# An antibody Fv against a Microbacteriaceae DNA mismatch repair protein

The surface this antibody covers joins a stretch of β-strands, bearing aromatic and charged side chains, to a short helical turn. It belongs to a DNA mismatch repair protein from Microbacteriaceae, possibly a single domain of it. Nothing here is measured in a laboratory: structures and outcomes alike are computed.

Target sequence: MSRAGLALVRVHDDLWRVTRTDGEVLGYVERFEVVGGLRYRAKRYIARQGRFVAMGDFWGFESAVDCF

Starting Fv: VH: EVQLVESGGGLVQPGGSLRLSCAASGFTLGNYFIHWVRQAPGKGLEWVASIYSSYDITYYADSVKGRFTISADTSKNTAYLQMNSLRAEDTAVYYCARPSDDEPNNVFAYWGQGTLVTVSS VL: DIQMTQSPSSLSASVGDRVTITCRASQSISNYLAWYQQKPGKAPKLLIYSASTLQSGVPSRFSGSRSGTDFTLTISSLQPEDFATYYCQQFNSAPFTFGQGTKVEIK

The two are predicted to dock like this:
Amino acid sequence: MSRAGLALVRVHDDLWRVTRTDGEVLGYVERFEVVGGLRYRAKRYIARQGRFVAMGDFWGFESAVDCF
Amino acid sequence: EVQLVESGGGLVQPGGSLRLSCAASGFTLGNYFIHWVRQAPGKGLEWVASIYSSYDITYYADSVKGRFTISADTSKNTAYLQMNSLRAEDTAVYYCARPSDDEPNNVFAYWGQGTLVTVSS
Amino acid sequence: DIQMTQSPSSLSASVGDRVTITCRASQSISNYLAWYQQKPGKAPKLLIYSASTLQSGVPSRFSGSRSGTDFTLTISSLQPEDFATYYCQQFNSAPFTFGQGTKVEIK
């Protein structure tokens, strides 16, 4: 799955890796259950640091991907 | 209670292989970075490798790249360090470690007791 | 790679003394520095992370500070149980490097 300048790799059922088309990892989108349905969490990943930075929680998958 | 227990150390000849285990209890291993840190006798600490298995992320020190493989088996709540092409300079006590919940990145808050690897002919 | 240079390599001090150990990073690491204590035959114990944040359960006589790329661990009043080797560690970027250690001996 890709969209303009990005590629999405399904790591497992509830986790996607977001990369640039050159392969650089930008972050992850994680799906989880809450009261009211499924939400998506966007996390930027700073590979040099091994560190995650929360970008927000969203009802829509595309909204989470738009953080990148 | 968070616990980490290393095993699998021993005496091996140069060029040999060993597999170390880090058995975790009191937490779900896949939800944290798990690290291997080694200490040669009488020397300081050296980070070796890290895994965050639920994210399929691994890191290696240059001194071990291509020879060591870090992995995890979430059904056994255990991380592994497969060590191939062992050299005398790999002789060390090997610790596994995990970050705290307060700083979940690459800070070593919980440590196992260590397992000794001796590479000698 | 980011080199971490500790000083001194060793020191001797009396119970009650104020002890200061320094660690210099070869490049900027922001506040991504931790301090560990290690006693003979034991695994290291985390004392301080993020340069100045005290780990839970660590006595308040331990403190950490940062000035640029220079970091300091201070023991305000040395106790007999503080006899150990101390390491700094940067976690700004892989490889996550340690200082060479500072051995603190009690007179």

Heavy- and light-chain residues carry the prefixes H: and L:, and target residues have none. Numbering runs sequentially along each chain, without an antibody numbering scheme.

Initially, CDR-H2 lies across the strands, while CDR-H3 and the light chain meet the segment from Arg48 to Arg51. Each design is made from, and compared with, the best so far, called the incumbent.

## 1. H:Tyr55Gly and L:Tyr32Met

With H:Tyr55Gly and L:Tyr32Met included, the binder is predicted to fall far short of the incumbent. H:Tyr55 rests against Leu15, Tyr28 and Phe52, and hydrogen-bonds to Lys43 and, through backbone, Arg17. L:Tyr32 lies against Arg51 and hydrogen-bonds to it. The variant cannot be placed reliably. Losing both rings and their hydroxyls is a plausible cause, though their shares are unknown.

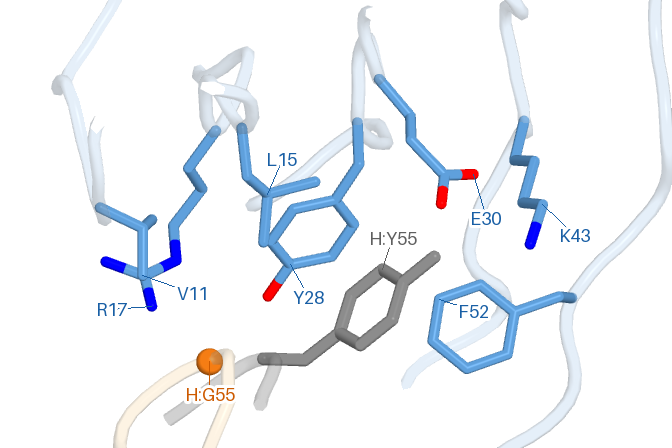
H:Tyr55Gly overlaid on the earlier pose near Leu15, Tyr28, Lys43 and Phe52, with the old side chain gray, the new residue orange and the target blue. These views use one predicted model apiece and draw its polar contacts as dashes; the text follows the consensus of the predictions, so the two can differ.

## 2. H:Asn106Asp and L:Phe96Asn

The expected effect of H:Asn106Asp with L:Phe96Asn on affinity is strongly detrimental. H:Asn106 in CDR-H3 hydrogen-bonds to the backbone of Gln49 and Gly50, while L:Phe96 in CDR-L3 only grazes Gln49. No dependable binding arrangement emerges. Aspartate lacks asparagine's donor group and may face backbone carbonyls unfavorably, but the lost phenyl ring could also matter.

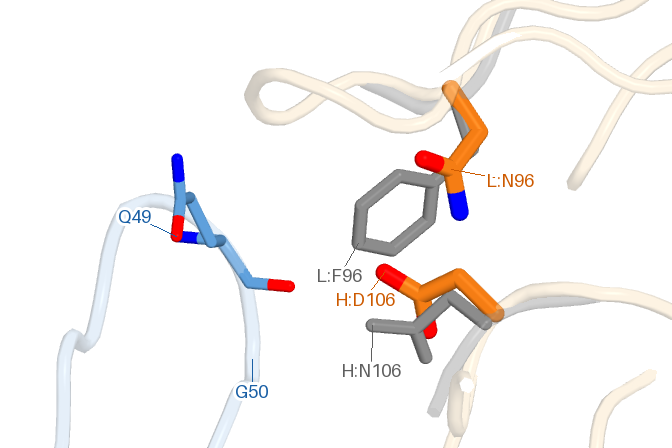
H:Asn106Asp and L:Phe96Asn overlaid on the earlier pose, beside Gln49 and Gly50.

## 3. H:Asn105Arg

Once H:Asn105Arg is in the sequence, predicted affinity is much lower. The original CDR-H3 asparagine leans against Arg51. The variant's position is uncertain, but a longer, positive side chain would plausibly crowd and repel that target arginine.

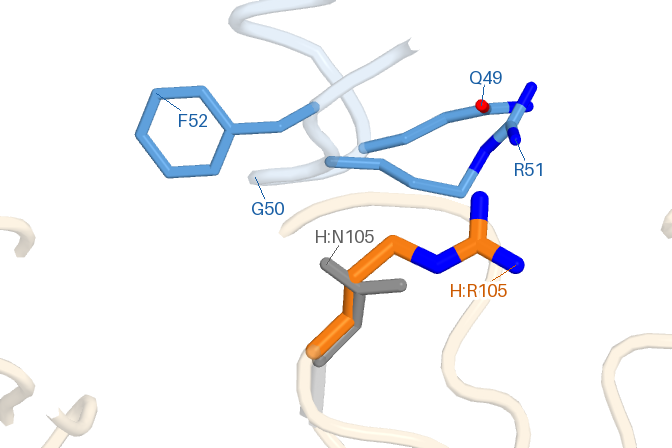
H:Asn105Arg overlaid on the earlier pose, near Arg51 and Phe52.

## 4. H:Phe33Tyr and H:Ile57Pro

The pair H:Phe33Tyr and H:Ile57Pro probably binds far more loosely than the incumbent, by prediction. H:Phe33 in CDR-H1 covers Gly50 and Phe52, and H:Ile57 in CDR-H2 sits against Tyr28 and Tyr45. The model finds no convincing placement. The added hydroxyl may not fit, or proline may distort the loop.

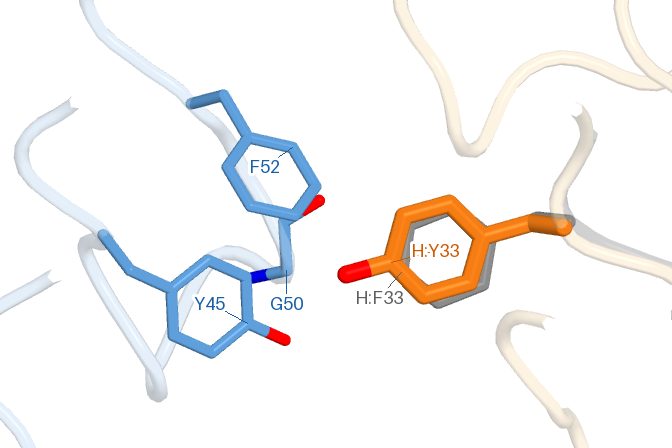
H:Phe33Tyr overlaid on the earlier pose, with Tyr45, Gly50 and Phe52.

## 5. H:Phe33Asn and L:Phe96Glu

As long as it carries H:Phe33Asn and L:Phe96Glu, the binder is expected to trail the incumbent badly. Polar groups replace the ring covering Gly50 and Phe52 and the ring near Gln49. With the complex unresolved, lost hydrophobic contact is only an inference.

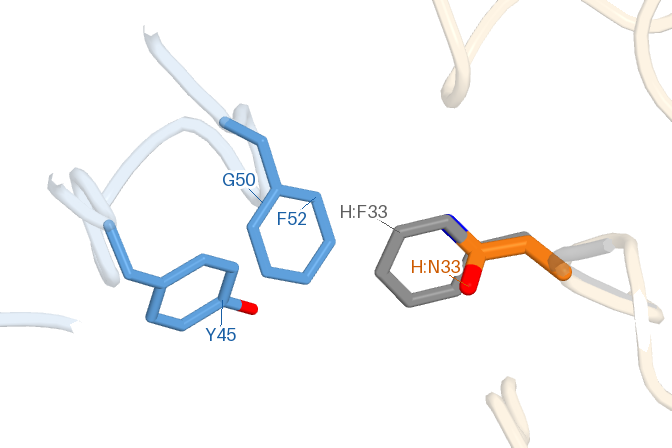
H:Phe33Asn overlaid on the earlier pose, with Tyr45, Gly50 and Phe52.

## 6. H:Ser54Tyr and L:Ser93Asp

The computed effect of H:Ser54Tyr with L:Ser93Asp on affinity is strongly beneficial, and this design becomes the incumbent. In CDR-H2, tyrosine keeps serine's backbone hydrogen bond to His12, spreads over His12, Leu15 and Glu30, and hydrogen-bonds to Glu30. In CDR-L3, aspartate keeps serine's contact with Arg48 and adds a salt bridge.

Elsewhere, H:Asp56 gains a backbone hydrogen bond to Arg17, while some heavy-chain packing against Gly50 and Arg51 lapses. Both new side chains complement their surroundings, so neither can take sole credit.

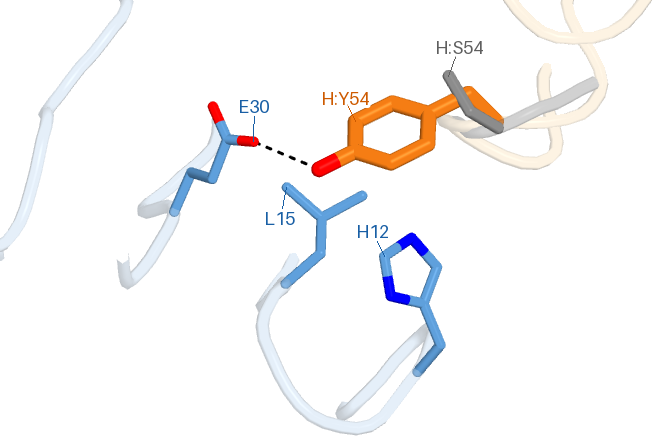
H:Ser54Tyr beside His12, Leu15 and Glu30.

## 7. L:Phe96Glu

With L:Phe96Glu in the sequence, affinity is predicted to be lower. Phenylalanine only skims Gln49, and glutamate makes no persistent target contact. Yet H:Tyr59 loses its packing against Ala47, and H:Asn106 its bond to the Gly50 backbone. The ring may support neighboring loops where the heavy and light chains meet.

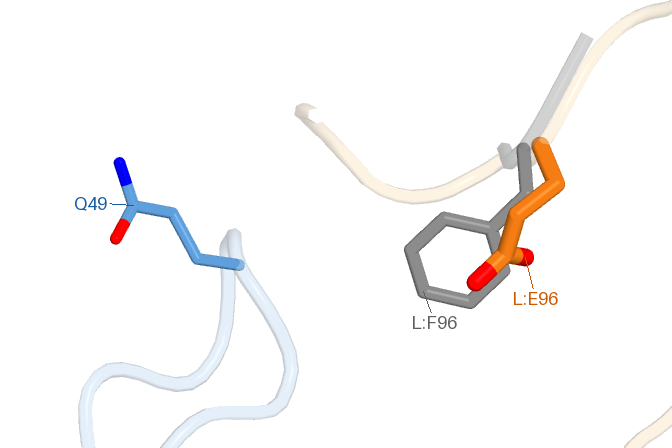
L:Phe96Glu near Gln49.

## 8. L:Ala94Leu

L:Ala94Leu probably binds more tightly, according to the model, and joins the incumbent. The backbone-to-backbone hydrogen bond with Arg48 survives, and the longer side chain now reaches Gln49. That added packing seems to outweigh the loss of the H:Asp56 backbone bond to Arg17.

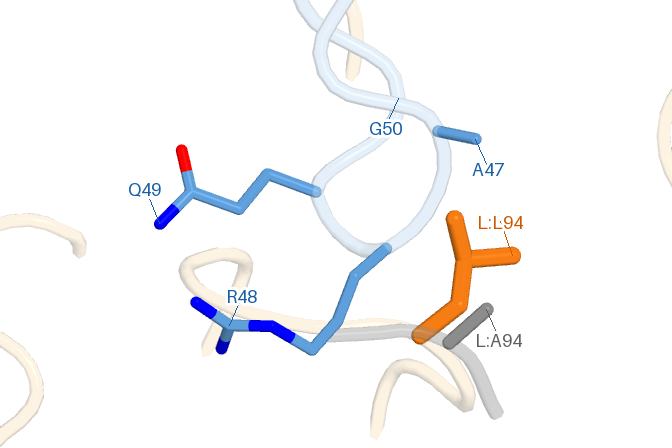
L:Ala94Leu beside Arg48 and Gln49.

## 9. H:Tyr54Val and L:Asn92Ser

With H:Tyr54Val and L:Asn92Ser included, the binder is expected to do far worse than the incumbent. Valine gives up tyrosine's bonds to His12 and Glu30, merely brushing Val11, His12 and Leu15. L:Asn92, which by now hydrogen-bonds to Arg51, becomes a serine that hardly reaches Gln49 or Arg51. Packing at Ala47 and Gln49 also fades. Both replacements appear too short to maintain the interface.

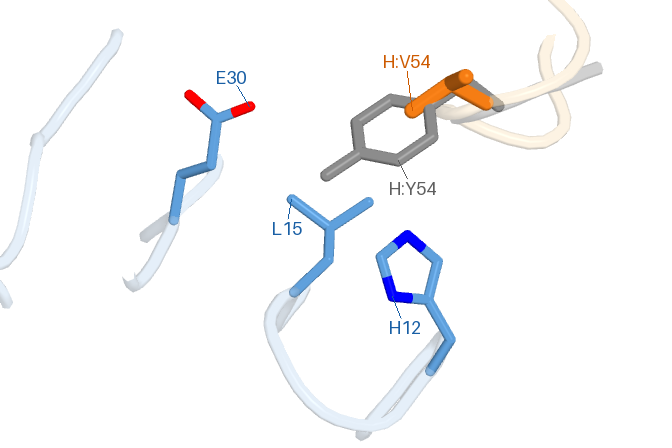
H:Tyr54Val beside His12, Leu15 and Glu30.

## 10. H:Tyr59His and L:Asn92Tyr

The predicted effect of H:Tyr59His with L:Asn92Tyr on affinity is beneficial, and both are carried forward. Histidine keeps the hydrogen bond to Tyr45 but gives up tyrosine's packing and hydrogen bond at Ala47. L:Tyr92 retains only the backbone bond to Arg51. Meanwhile, H:Phe33 settles against Tyr45 and L:Leu94 against Arg48. The changed residues themselves lose contacts, so the gain may come from this repacking.

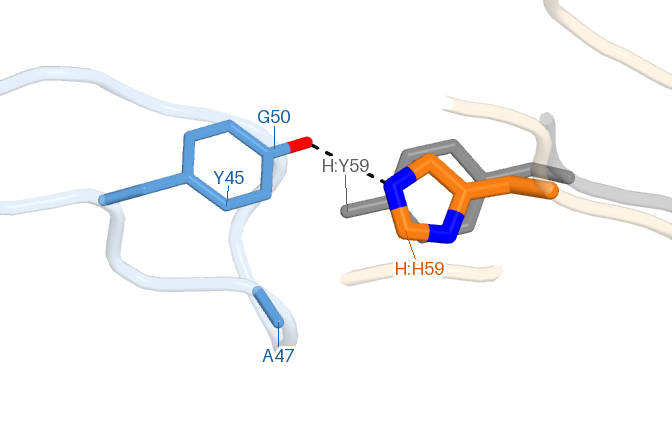
H:Tyr59His with Tyr45, Ala47 and Gly50.

## 11. L:Tyr32Gln

Once L:Tyr32Gln is introduced, computed affinity is about the same, and the incumbent stays. This CDR-L1 position trades ring packing against Arg51 for a hydrogen bond to it, while L:Tyr92 loses its backbone bond there. The exchanges seem to cancel.

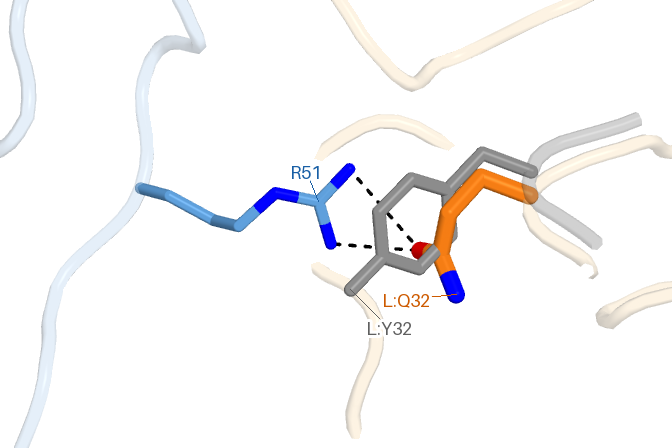
L:Tyr32Gln beside Arg51.

## 12. L:Tyr92Gly

L:Tyr92Gly is probably far looser than the incumbent in predicted binding. The backbone bond to Arg51 disappears, leaving only glancing contact with Gln49 and Arg51. H:Asn106 loses its bond to Gln49, and H:Tyr54 cedes Glu30 to H:Tyr55, although H:Asn105 regains Arg51. A side chain here may steady CDR-L3, whereas flexible glycine lets the interface shift.

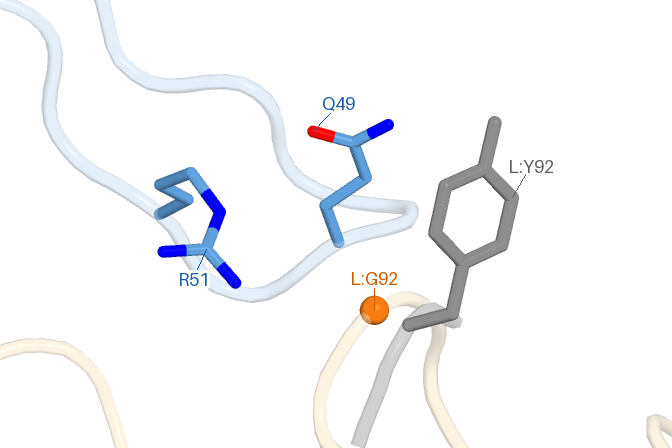
L:Tyr92Gly near Gln49 and Arg51.

## 13. H:Tyr55Val and L:Tyr32Asn

While it carries H:Tyr55Val and L:Tyr32Asn, the binder is predicted to lag far behind the incumbent. Valine keeps only the contact with Tyr28, abandoning Leu15, Arg17, Lys43 and Phe52. H:Tyr54 also lets go of Glu30, and H:Asp56 loses a salt bridge it has formed with Arg17. L:Asn32 hydrogen-bonds to Arg51 much as the tolerated glutamine does, which makes valine the likelier cause.

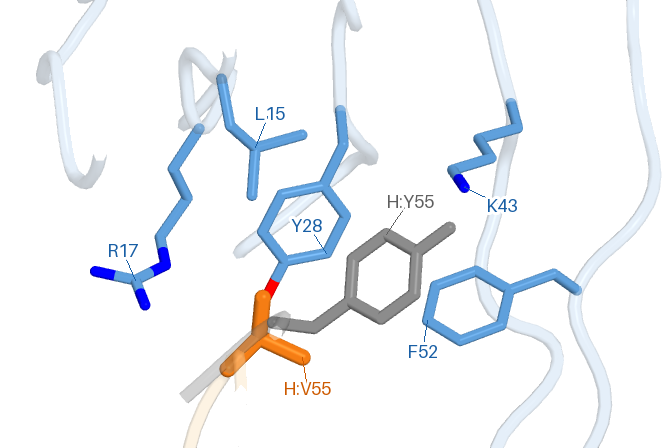
H:Tyr55Val among Leu15, Arg17, Tyr28, Lys43 and Phe52.

## 14. H:Tyr55Gln and L:Leu94Phe

The expected effect of H:Tyr55Gln with L:Leu94Phe on affinity is severely detrimental. The variant has no trustworthy placement on the target. Glutamine can hydrogen-bond, but probably cannot fill the space among Leu15, Tyr28 and Phe52 as a ring does. Phenylalanine may also disturb leucine's fit against Arg48.

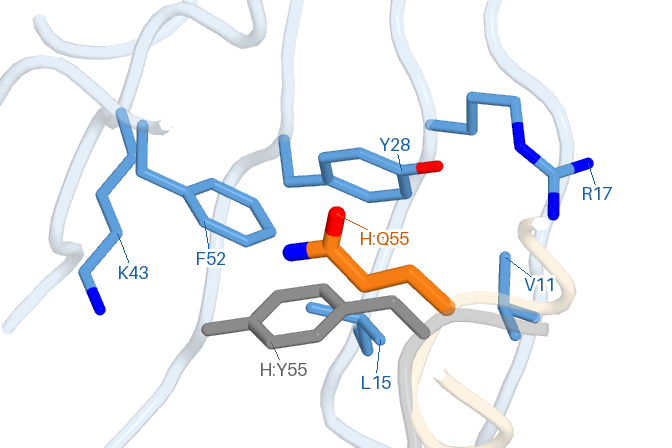
H:Tyr55Gln overlaid on the earlier pose, among Leu15, Tyr28, Lys43 and Phe52.

## 15. H:Tyr54Leu and L:Leu94Phe

With H:Tyr54Leu and L:Leu94Phe in place, predicted affinity is lower. H:Leu54 keeps the backbone bond to His12 but loses tyrosine's packing and its bond to Glu30, which passes to H:Tyr55. L:Phe94 keeps the backbone bond with Arg48 while its packing moves to Gln49 and Gly50, and H:Phe33 returns to Gly50. Either change could be responsible. Since L:Phe94 is accommodated here, the failure of design 14 more likely reflects the loss of H:Tyr55.

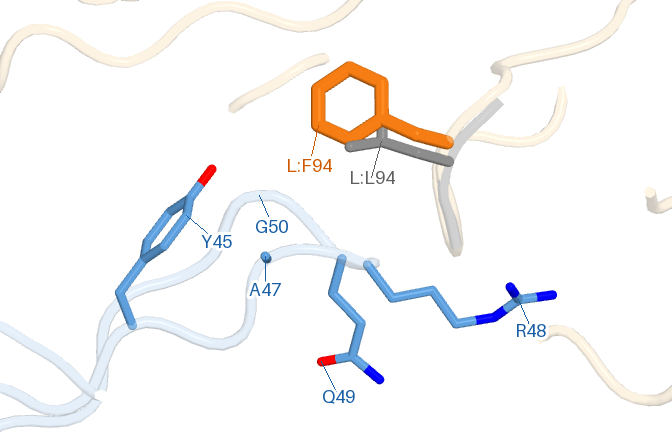
L:Leu94Phe beside Arg48, Gln49 and Gly50.

## What the target asks of a binder

The best overall is design 10, which combines H:Ser54Tyr, H:Tyr59His, L:Asn92Tyr, L:Ser93Asp and L:Ala94Leu. Its interface is modelled with confidence, and it is predicted to bind far better than the starting Fv.

Final Fv: VH: EVQLVESGGGLVQPGGSLRLSCAASGFTLGNYFIHWVRQAPGKGLEWVASIYSYYDITHYADSVKGRFTISADTSKNTAYLQMNSLRAEDTAVYYCARPSDDEPNNVFAYWGQGTLVTVSS VL: DIQMTQSPSSLSASVGDRVTITCRASQSISNYLAWYQQKPGKAPKLLIYSASTLQSGVPSRFSGSRSGTDFTLTISSLQPEDFATYYCQQFYDLPFTFGQGTKVEIK

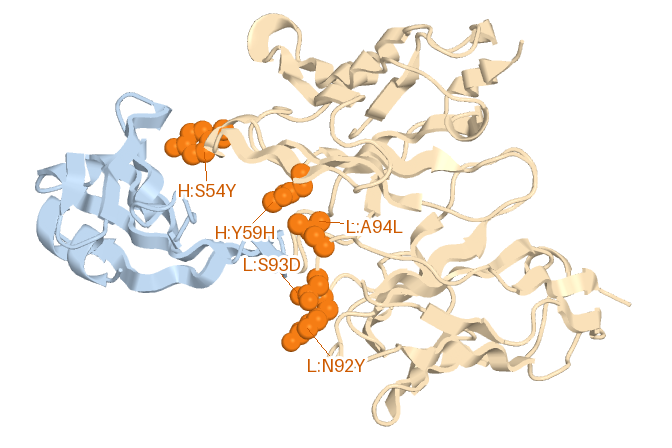
The whole final complex, with the target pale blue, the binder pale orange and side chains that differ from the start as orange spheres.

On the strands, the predictions favor tyrosines at H:54 and H:55, whose rings cover the surface around Leu15 while their hydroxyls can reach Glu30 and Lys43. Hydrophobic H:Phe33, H:Tyr52 and H:Ile57 lie against the aromatic patch of Tyr28, Tyr45 and Phe52. H:Asp56 pairs with Arg17, and H:His59 hydrogen-bonds to Tyr45.

At the helical turn, they favor aspartate at L:93 and leucine at L:94 against Arg48, with asparagine at H:106 bonding to the target backbone. Arg51 takes backbone bonds from L:Phe91 and L:Tyr92, and accepts either tyrosine or glutamine at L:32.

Single changes argue against arginine at H:105, glycine at L:92 and glutamate at L:96. Paired changes also warn, less directly, against replacing either tyrosine at H:54 and H:55 with a smaller, non-aromatic residue.